Side-chain swaps in a minibinder against an archaeal Halobacterial output domain-containing protein

Target sequence: MTEQEGRFLVTHADAESAVLKDVDRGQVHTLAENPGVEEQEVIEGTVAPEPPMEVQYRLVDFESRCRLSVEHSAEPPTKQERDIAAEQPEGELTTRERAGTGELHVLTVPDAETEAAVEDVLDDEGTLARAARLGVNRVEIRSDDGVVSVRYLP

Starting binder sequence: MVEEIVQFLLDSGVDLEEIVKEYSKEELRALYLSFKEKYERGEFSYAQIIFYFEYSKVLEKVLS

A model of the two together, with the target as the first chain:
């Protein structure tokens, strides 16, 4: 195996090792040593198999490195987001593109399940992976009365 | 086999446009039907519902 360029989410890091997930291909790379990366960072760079067994990897180089944030905001969904949610059945999702970078996801749920839906999104590794693929640094979740807005923001 | 792939895709959060290249159209349709069944039975978390709708959009593009 040769060097592989990609976008990697750091899913685990301690003093001895790190685990990088290629967010486009899904491949997991366990690093032989931690070169100083931290959990929830996104690395755009290159990995290579580590001799002699080539079952572990090393981070050869990187072009960028950033830490992602995901948080539940105290601000309510916008009027646009509430209007979107009102026009779709419970359990359905609408996606909107943002000008430039990022996305908006609006999920409609039963009012009583609003907080559970927010927690499901906060706990989901897929949320972080999607942010990494979009090239954004921040995920803001807004919610109110059956509306859950997941905002992928630079 | 199909159930394992479904669970892998739901858990991993991979780029769907890349991963669909590894499967035939028949396999992609079978995966979609499995996802749809789980969605209709209420078996998904809300994060998984988001994934399901994203996969449906990719599938419409690939199969059209």
């Amino acid at each position: 195996m040769t060097e592989q360029e990609g976008r990697f989410l750091v899913t685990h890091a301690d003093a001895e090792s790190a685990v990088l997930k290629d967010v486009d291909r899904g491949q997991v790379h366990t690093l032989a040593e931690n070169p100083g990366v931290e959990e929830q960072e996104v690395i755009e760079g290159t990995v290579a198999p580590e001799p002699p067994m080539e079952v572990q990897y090393r981070l050869v180089d990187f072009e960028s490195r950033c830490r992602l944030s995901v948080e539940h905001s105290a601000e309510p969904p916008t009027k646009q987001e509430r209007d979107i949610a009102a026009e779709q059945p419970e359990g359905e999702l609408t996606t909107r593109e943002r000008a430039g970078t990022g996305e908006l996801h609006v999920l409609t749920v039963p009012d009583a399940e609003t907080e559970a839906a927010v927690e499901d999104v906060l706990d989901d590794e897929g949320t972080l992976a999607r942010a990494a693929r979009l090239g954004v640094n921040r995920v803001e979740i807004r919610s109110d009365d059956g509306v859950v807005s997941v905002r992928y923001l630079p | 086999m199909v159930e394992e792939i479904v669970q892998f895709l739901l858990d991993s959060g991979v780029d769907l446009e890349e991963i669909v290249k590894e499967y035939s159209k028949e396999e992609l349709r079978a995966l979609y039907l499995s996802f749809k069944e789980k969605y209709e039975r209420g078996e998904f978390s809300y994060a998984q519902i988001i994934f399901y709708f994203e996969y449906s959009k990719v599938l419409e593009k690939v199969l059209s």

All structures and binding changes described here are computational predictions, not experimental observations.

1. F51T replaces binder Phe51, a helix 4 residue that only grazes target Arg130. Swapped into the starting design, it greatly boosts predicted binding, and the variant becomes the current lead. Thr51 makes equally little contact with Arg130, so the contacts do not explain the gain. A small polar side chain may suit this charged neighborhood better than a bulky ring.

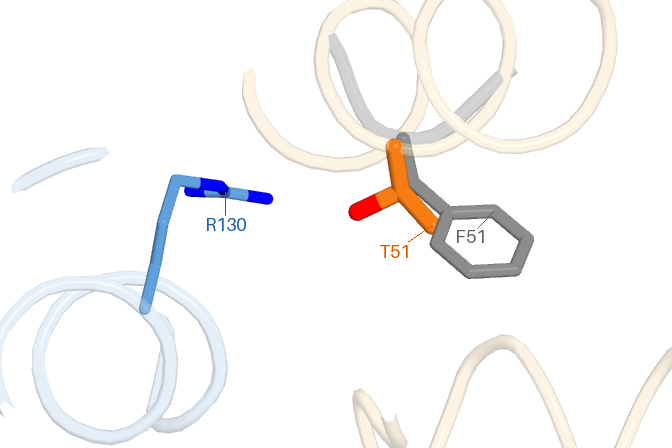
Close-up of F51T, with the old side chain in gray, the new one in orange and target Arg130 in blue. Each close-up shows one of several predicted models, with close polar atoms joined by dashes; a bond that most other predictions lack is treated as absent in the text.

2. Consider Y39F+F53M. Binder Tyr39 in helix 3 hydrogen-bonds to the backbone of target Gly91, and Phe53 in helix 4 rests on target Glu92 and Leu93. Predicted affinity is lowered, and the lead stands. Phe39, lacking the hydroxyl, has no steady contact, and Met53 keeps only Leu93. Either loss could be responsible, and new contacts by binder Phe8 and Ser45 apparently do not compensate.

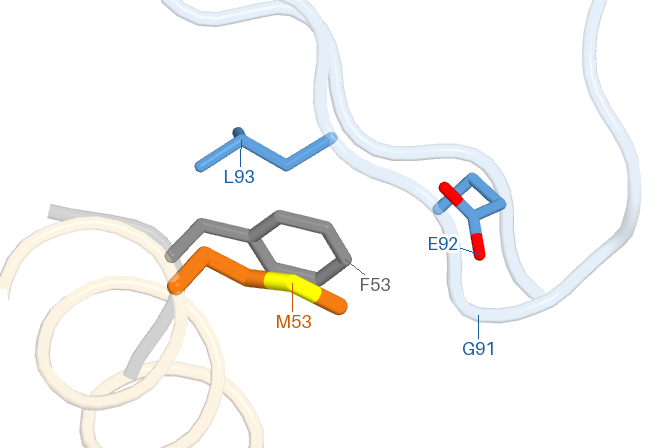
Close-up of F53M with target Gly91, Glu92 and Leu93.

3. D15E+E18D alters binder loop residue Asp15, which forms a backbone-to-backbone hydrogen bond with target Asp24 and lies against Arg133, and helix 2 residue Glu18, which brushes target Asp24 and Arg25. The variant is predicted to bind less strongly and is dropped. Glu15 loses the bond and scarcely reaches Arg133, while Asp18 has no stable contact. Both swaps preserve charge, which points to side-chain length at one or both positions.

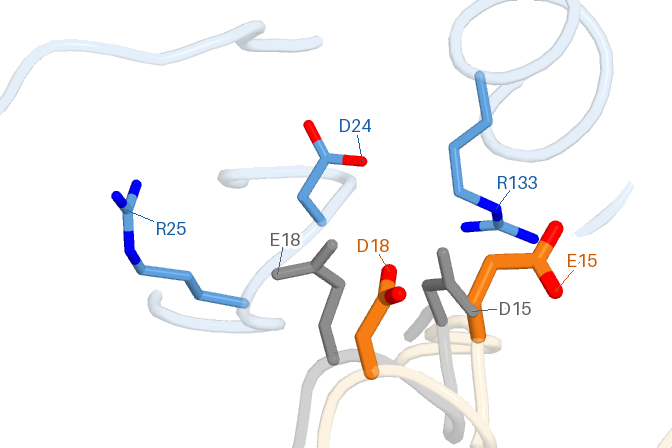
Close-up of D15E+E18D with target Asp24, Arg25 and Arg133.

4. V14I+Y46D changes binder loop residue Val14, which sits against target Asp24 and Arg25, and helix 4 residue Tyr46, which lies across target Leu107, Val109, Glu113, Ala117 and Asp120. The model suggests that the pair leaves affinity far lower, and it is discarded. The binder adopts a different pose in which neither new residue holds a contact. Trading a broad ring for a short acid near target carboxylates is a plausible cause, although Ile14 may contribute.

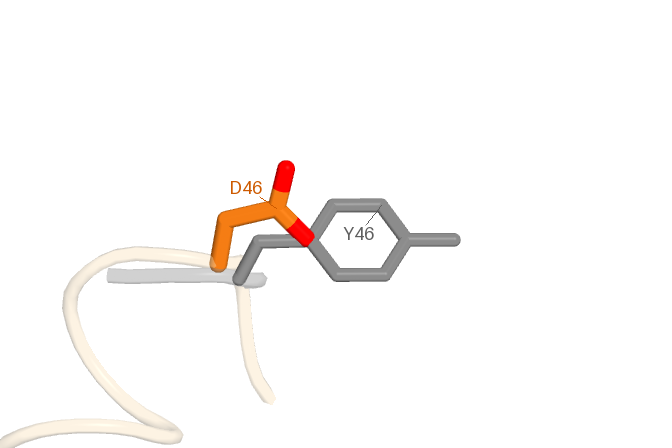
Close-up of Y46D, with the previous binder laid onto the variant's pose and no target residue drawn.

5. I19V+A47G trims binder Ile19 in helix 2, at the fringe of target Asp24 and Arg25, and Ala47 in helix 4, which contacts target Asp120 and Asp124. The predicted outcome is a gain of affinity, and both swaps enter the lead. Neither new residue makes much contact, but binder Ser45 now meets target Asp120, binder Ile50 meets target His105, and the backbone of binder Gln48 hydrogen-bonds to target Asp124. Glycine may let helix 4 settle closer, though its effect is not separated from that of Val19.

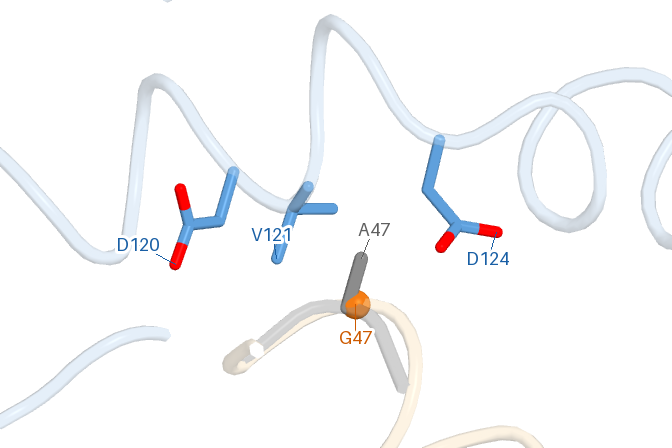
Close-up of A47G with target Asp120, Val121 and Asp124.

6. F53H replaces the binder ring that rests on target Glu92 and Leu93. Swapped into the current lead, it does not appreciably alter predicted binding and is not kept. His53 retains both contacts and hydrogen-bonds to the backbone of target Gly91. However, binder Tyr39 loses its packing against Gly91, and binder Ile50 parts from target His105 and Val121, which may offset the new bond.

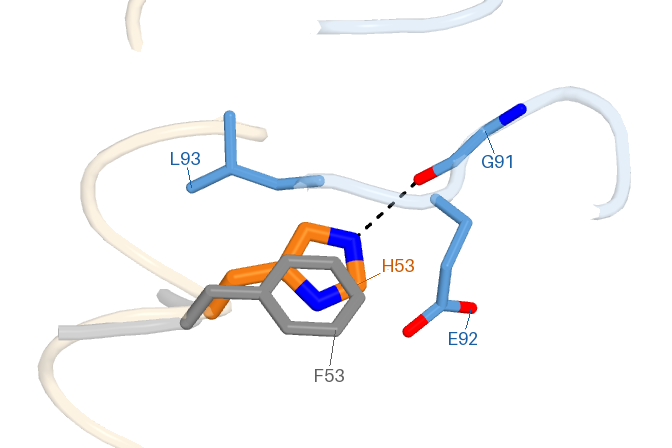
Close-up of F53H with target Gly91, Glu92 and Leu93.

7. Consider D15N+F53H. Binder Asp15 sits near the like charge of target Asp24, while binder Phe53 covers target Glu92 and Leu93. Modelled affinity is neither clearly raised nor lowered, so the lead stands. Asn15 keeps the backbone bond to Asp24 and adds a side-chain bond, and His53 again bonds to target Gly91. Packing lost at binder Tyr39 and Ile50 may cancel any benefit.

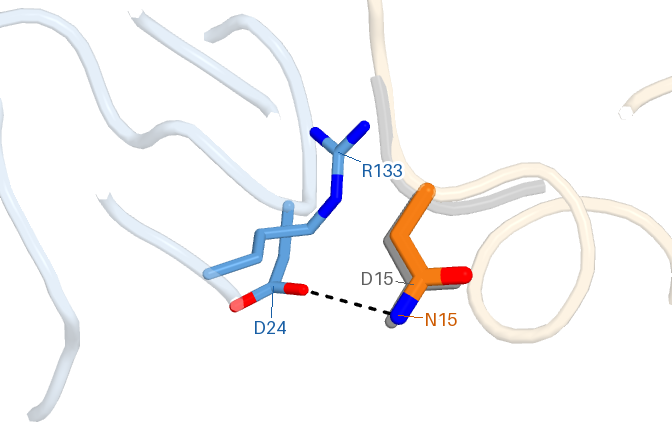
Close-up of D15N with target Asp24 and Arg133.

8. S12A+S45T alters binder Ser12 in helix 1, whose backbone hydrogen-bonds to target Lys21, and loop residue Ser45, which touches target Asp120. The variant is predicted to bind more strongly and becomes the current lead. Both contacts persist, and binder Phe8 now lies against target Gly26. Alanine may stabilize helix 1, or threonine may stiffen the loop, but neither swap can be credited alone.

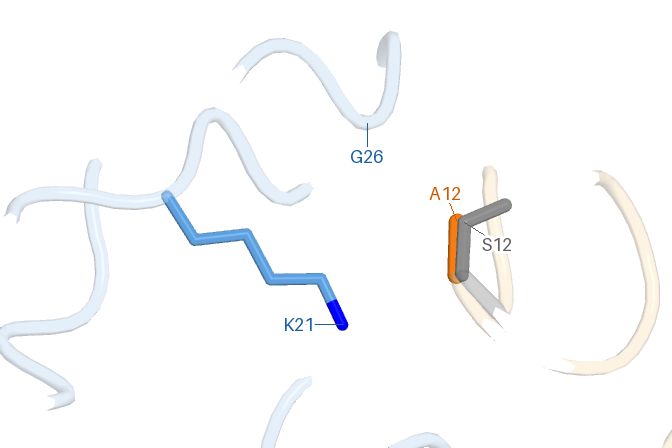
Close-up of S12A with target Lys21 and Gly26.

9. D15N, now alone, neutralizes binder Asp15, which contacts target Asp24 and Arg133. The model suggests that this leaves affinity about where it was, and Asp15 stays. Asn15 preserves the backbone bond and the packing, and replaces the like-charge pairing with a hydrogen bond to Asp24. Relief of that repulsion may be balanced by weaker attraction to Arg133.

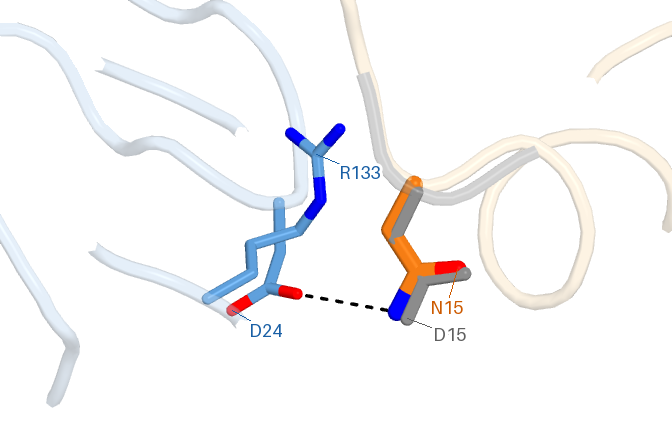
Close-up of D15N with target Asp24 and Arg133.

10. V14D+T51F replaces binder Val14, which leans on target Arg25, and Thr51, which in the current lead hydrogen-bonds to target Arg130. The predicted outcome is a large loss of affinity, and the pair is rejected. Asp14 forms a salt bridge with target Lys21, but Phe51 has no steady contact. Binder Phe8 leaves target Gly26, and binder Asp15 and Gln48 lose their backbone bonds. Undoing the favorable F51T swap probably contributes, and a charge at position 14 may also disturb the loop.

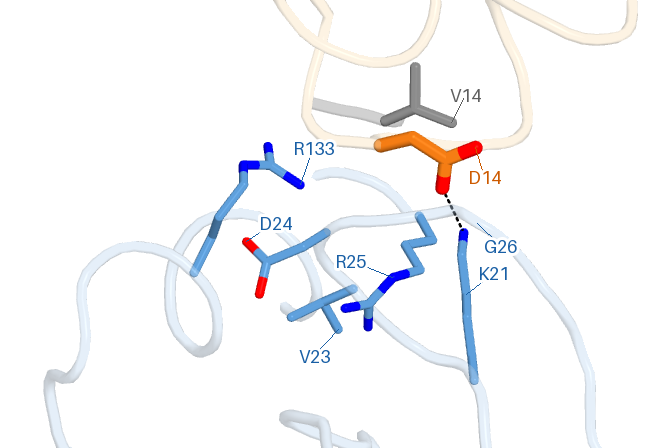
Close-up of V14D with target Lys21, Val23, Asp24, Arg25, Gly26 and Arg133.

11. F8Y adds a hydroxyl to binder Phe8 in helix 1, which lies against target Gly26. Swapped into the current lead, it leaves predicted binding essentially unaltered and is not adopted. Tyr8 hydrogen-bonds to the backbone of target Arg25 in place of the Gly26 packing, apparently an even trade.

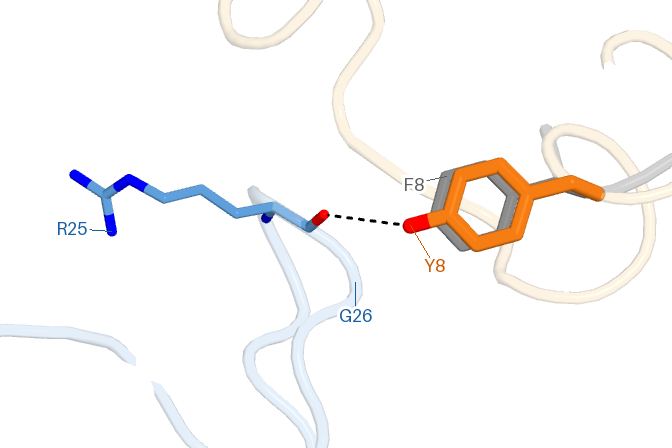
Close-up of F8Y with target Arg25 and Gly26.

12. Consider F53H in the lead that now carries Ala12 and Thr45, where binder Phe53 still covers target Glu92 and Leu93. Predicted affinity is neither noticeably raised nor lowered, and Phe53 stays. His53 keeps those contacts and bonds to the backbone of target Gly91, while binder Ile50 again loses target His105 and Val121. Either flat ring seems to serve here.

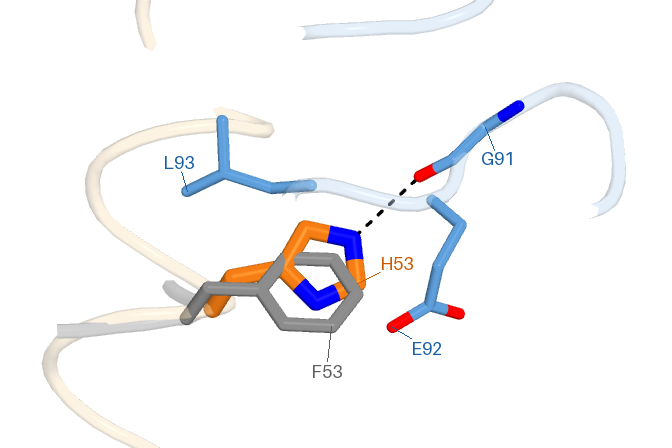
Close-up of F53H with target Gly91, Glu92 and Leu93.

13. F8Y+F44L changes binder Phe8, which touches target Gly26, and loop residue Phe44, which has no lasting target contact. The variant is expected to bind about as strongly as the lead and is not carried forward. Tyr8 bonds this time to the Gly26 backbone, and Leu44 stays off the interface. Binder Glu18 gains a salt bridge with target Arg25 while binder Ile50 loses target Val121, changes that may roughly cancel.

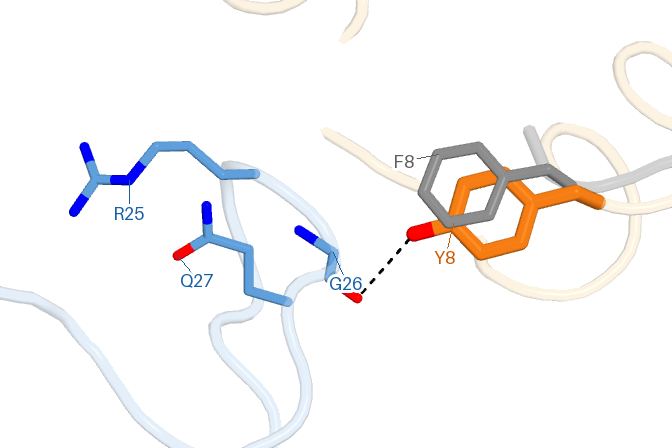
Close-up of F8Y with target Arg25, Gly26 and Gln27.

14. V14Q puts a longer, polar side chain in place of binder Val14, which rests on target Arg25. The model suggests that this leaves affinity far lower, so Val14 stays. Gln14 hydrogen-bonds to the Arg25 backbone and contacts target Arg25 and Gly26, while binder Phe8 loses Gly26. The contacts hardly explain so large a drop, but a compact nonpolar residue may be needed to shape the loop.

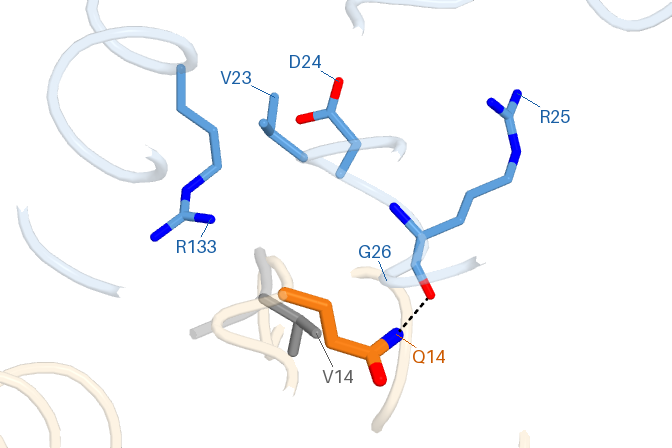
Close-up of V14Q with target Val23, Asp24, Arg25, Gly26 and Arg133.

15. V14K+E22D alters binder Val14, beside target Arg25, and helix 2 residue Glu22, which has no consistent target contact. The predicted outcome is a large loss of affinity, and neither swap is kept. Lys14 still contacts Arg25, and Asp22 stays off the interface. The backbone bond to target Arg133 passes from binder Gly13 to Lys14, and the backbones of binder Asp11 and Gly13 bond to target Lys21 and Gly26, respectively. This rearrangement fits a structural role for valine, although E22D is not tested separately.

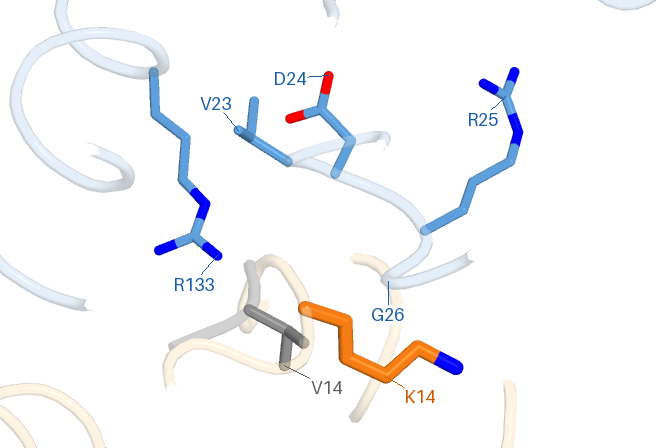
Close-up of V14K with target Val23, Asp24, Arg25, Gly26 and Arg133.

16. E54N shortens and neutralizes binder Glu54 in helix 4, which forms a salt bridge with target Arg130 and lies near the like charge of target Glu103. Swapped into the current lead, it severely impairs predicted binding and is rejected. The model cannot place this variant reliably, so its contacts are unknown. The salt bridge probably matters far more than any repulsion from Glu103.

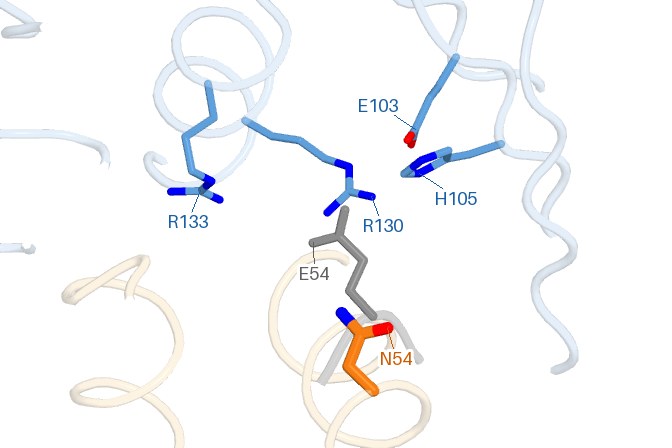
Close-up of E54N with target Glu103, His105, Arg130 and Arg133.

17. Consider Q48E+I49F, both in helix 4. The backbone of binder Gln48 bonds to target Asp124, and binder Ile49 lightly touches target Gly91 and Leu107. Computed affinity is sharply lowered, and the lead stands. Glu48 keeps the bond and Phe49 presses against Gly91 and Leu107, but binder Tyr39 loses its bond to Gly91, and binder Asp15 and Ile50 lose target Arg133 and His105, respectively. The larger ring may crowd the interface, the new acid may repel Asp124, or both.

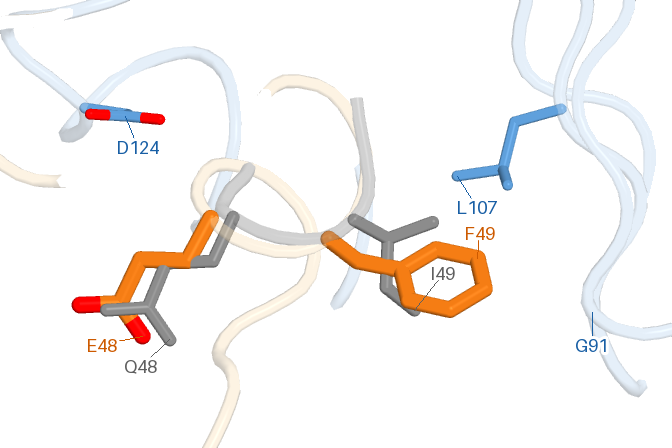
Close-up of Q48E+I49F with target Gly91, Leu107 and Asp124.

18. Y39K replaces binder Tyr39, which lies against target Gly91 and hydrogen-bonds to its backbone. The variant is predicted to bind about as strongly as the lead, and Tyr39 is retained. Lys39 only skims Gly91, while binder Glu18 gains a salt bridge with target Arg25. The tyrosine's bond thus appears dispensable, or at least replaceable by a contact elsewhere.

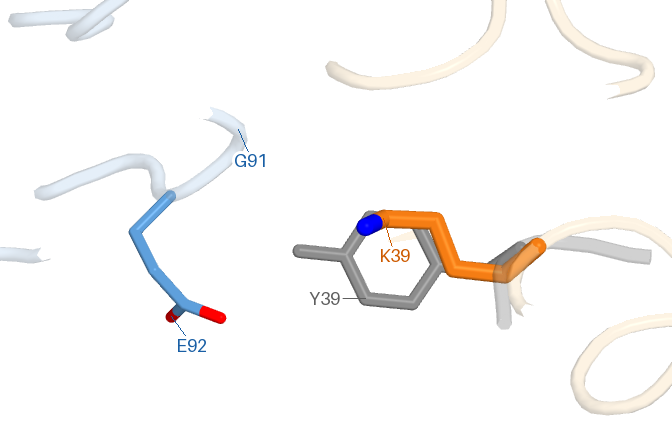
Close-up of Y39K with target Gly91 and Glu92.

The best design overall is variant 8, which carries S12A+I19V+S45T+A47G+F51T. Its predicted binding is far better than that of the starting design, and its interface is modelled with confidence.

Final binder sequence: MVEEIVQFLLDAGVDLEEVVKEYSKEELRALYLSFKEKYERGEFTYGQIITYFEYSKVLEKVLS

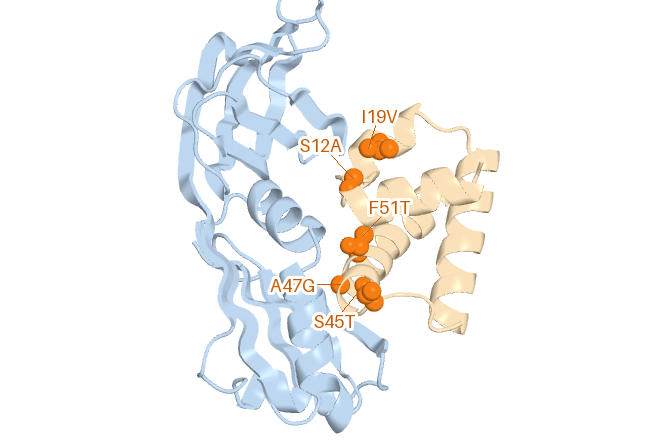
The whole final complex, with the target in pale blue, the binder in pale orange and the side chains that differ from the start as orange spheres.

The predictions favor a binder that holds this target mainly through helix 4 and the loop after helix 1. On helix 4, they favor a broad aromatic residue at 46 against target Leu107, Val109 and their neighbors, and an acid at 54 reaching target Arg130. Position 51 does better with a small polar threonine than with phenylalanine, while either phenylalanine or histidine at 53 covers target Glu92 and Leu93. Binder Ile50, never varied, supplies nonpolar contact with target Leu93, His105 and Val121. Binder Gly47 with Val19, and Ala12 with Thr45, are supported only as pairs.

In the loop, the predictions favor a compact valine at 14 beside target Arg25, and aspartate or asparagine at 15 to preserve the backbone bond to target Asp24. Elsewhere, the binder tolerates tyrosine at 8 and lysine at 39. The clearest things to avoid are polar or charged residues at 14 and loss of the acid at 54. Aspartate at 46, glutamate at 15 or 48, and phenylalanine at 49 are also suspect, though each appears only alongside another swap. An added hydrogen bond or salt bridge does not by itself ensure better predicted binding, particularly when existing packing is lost in exchange.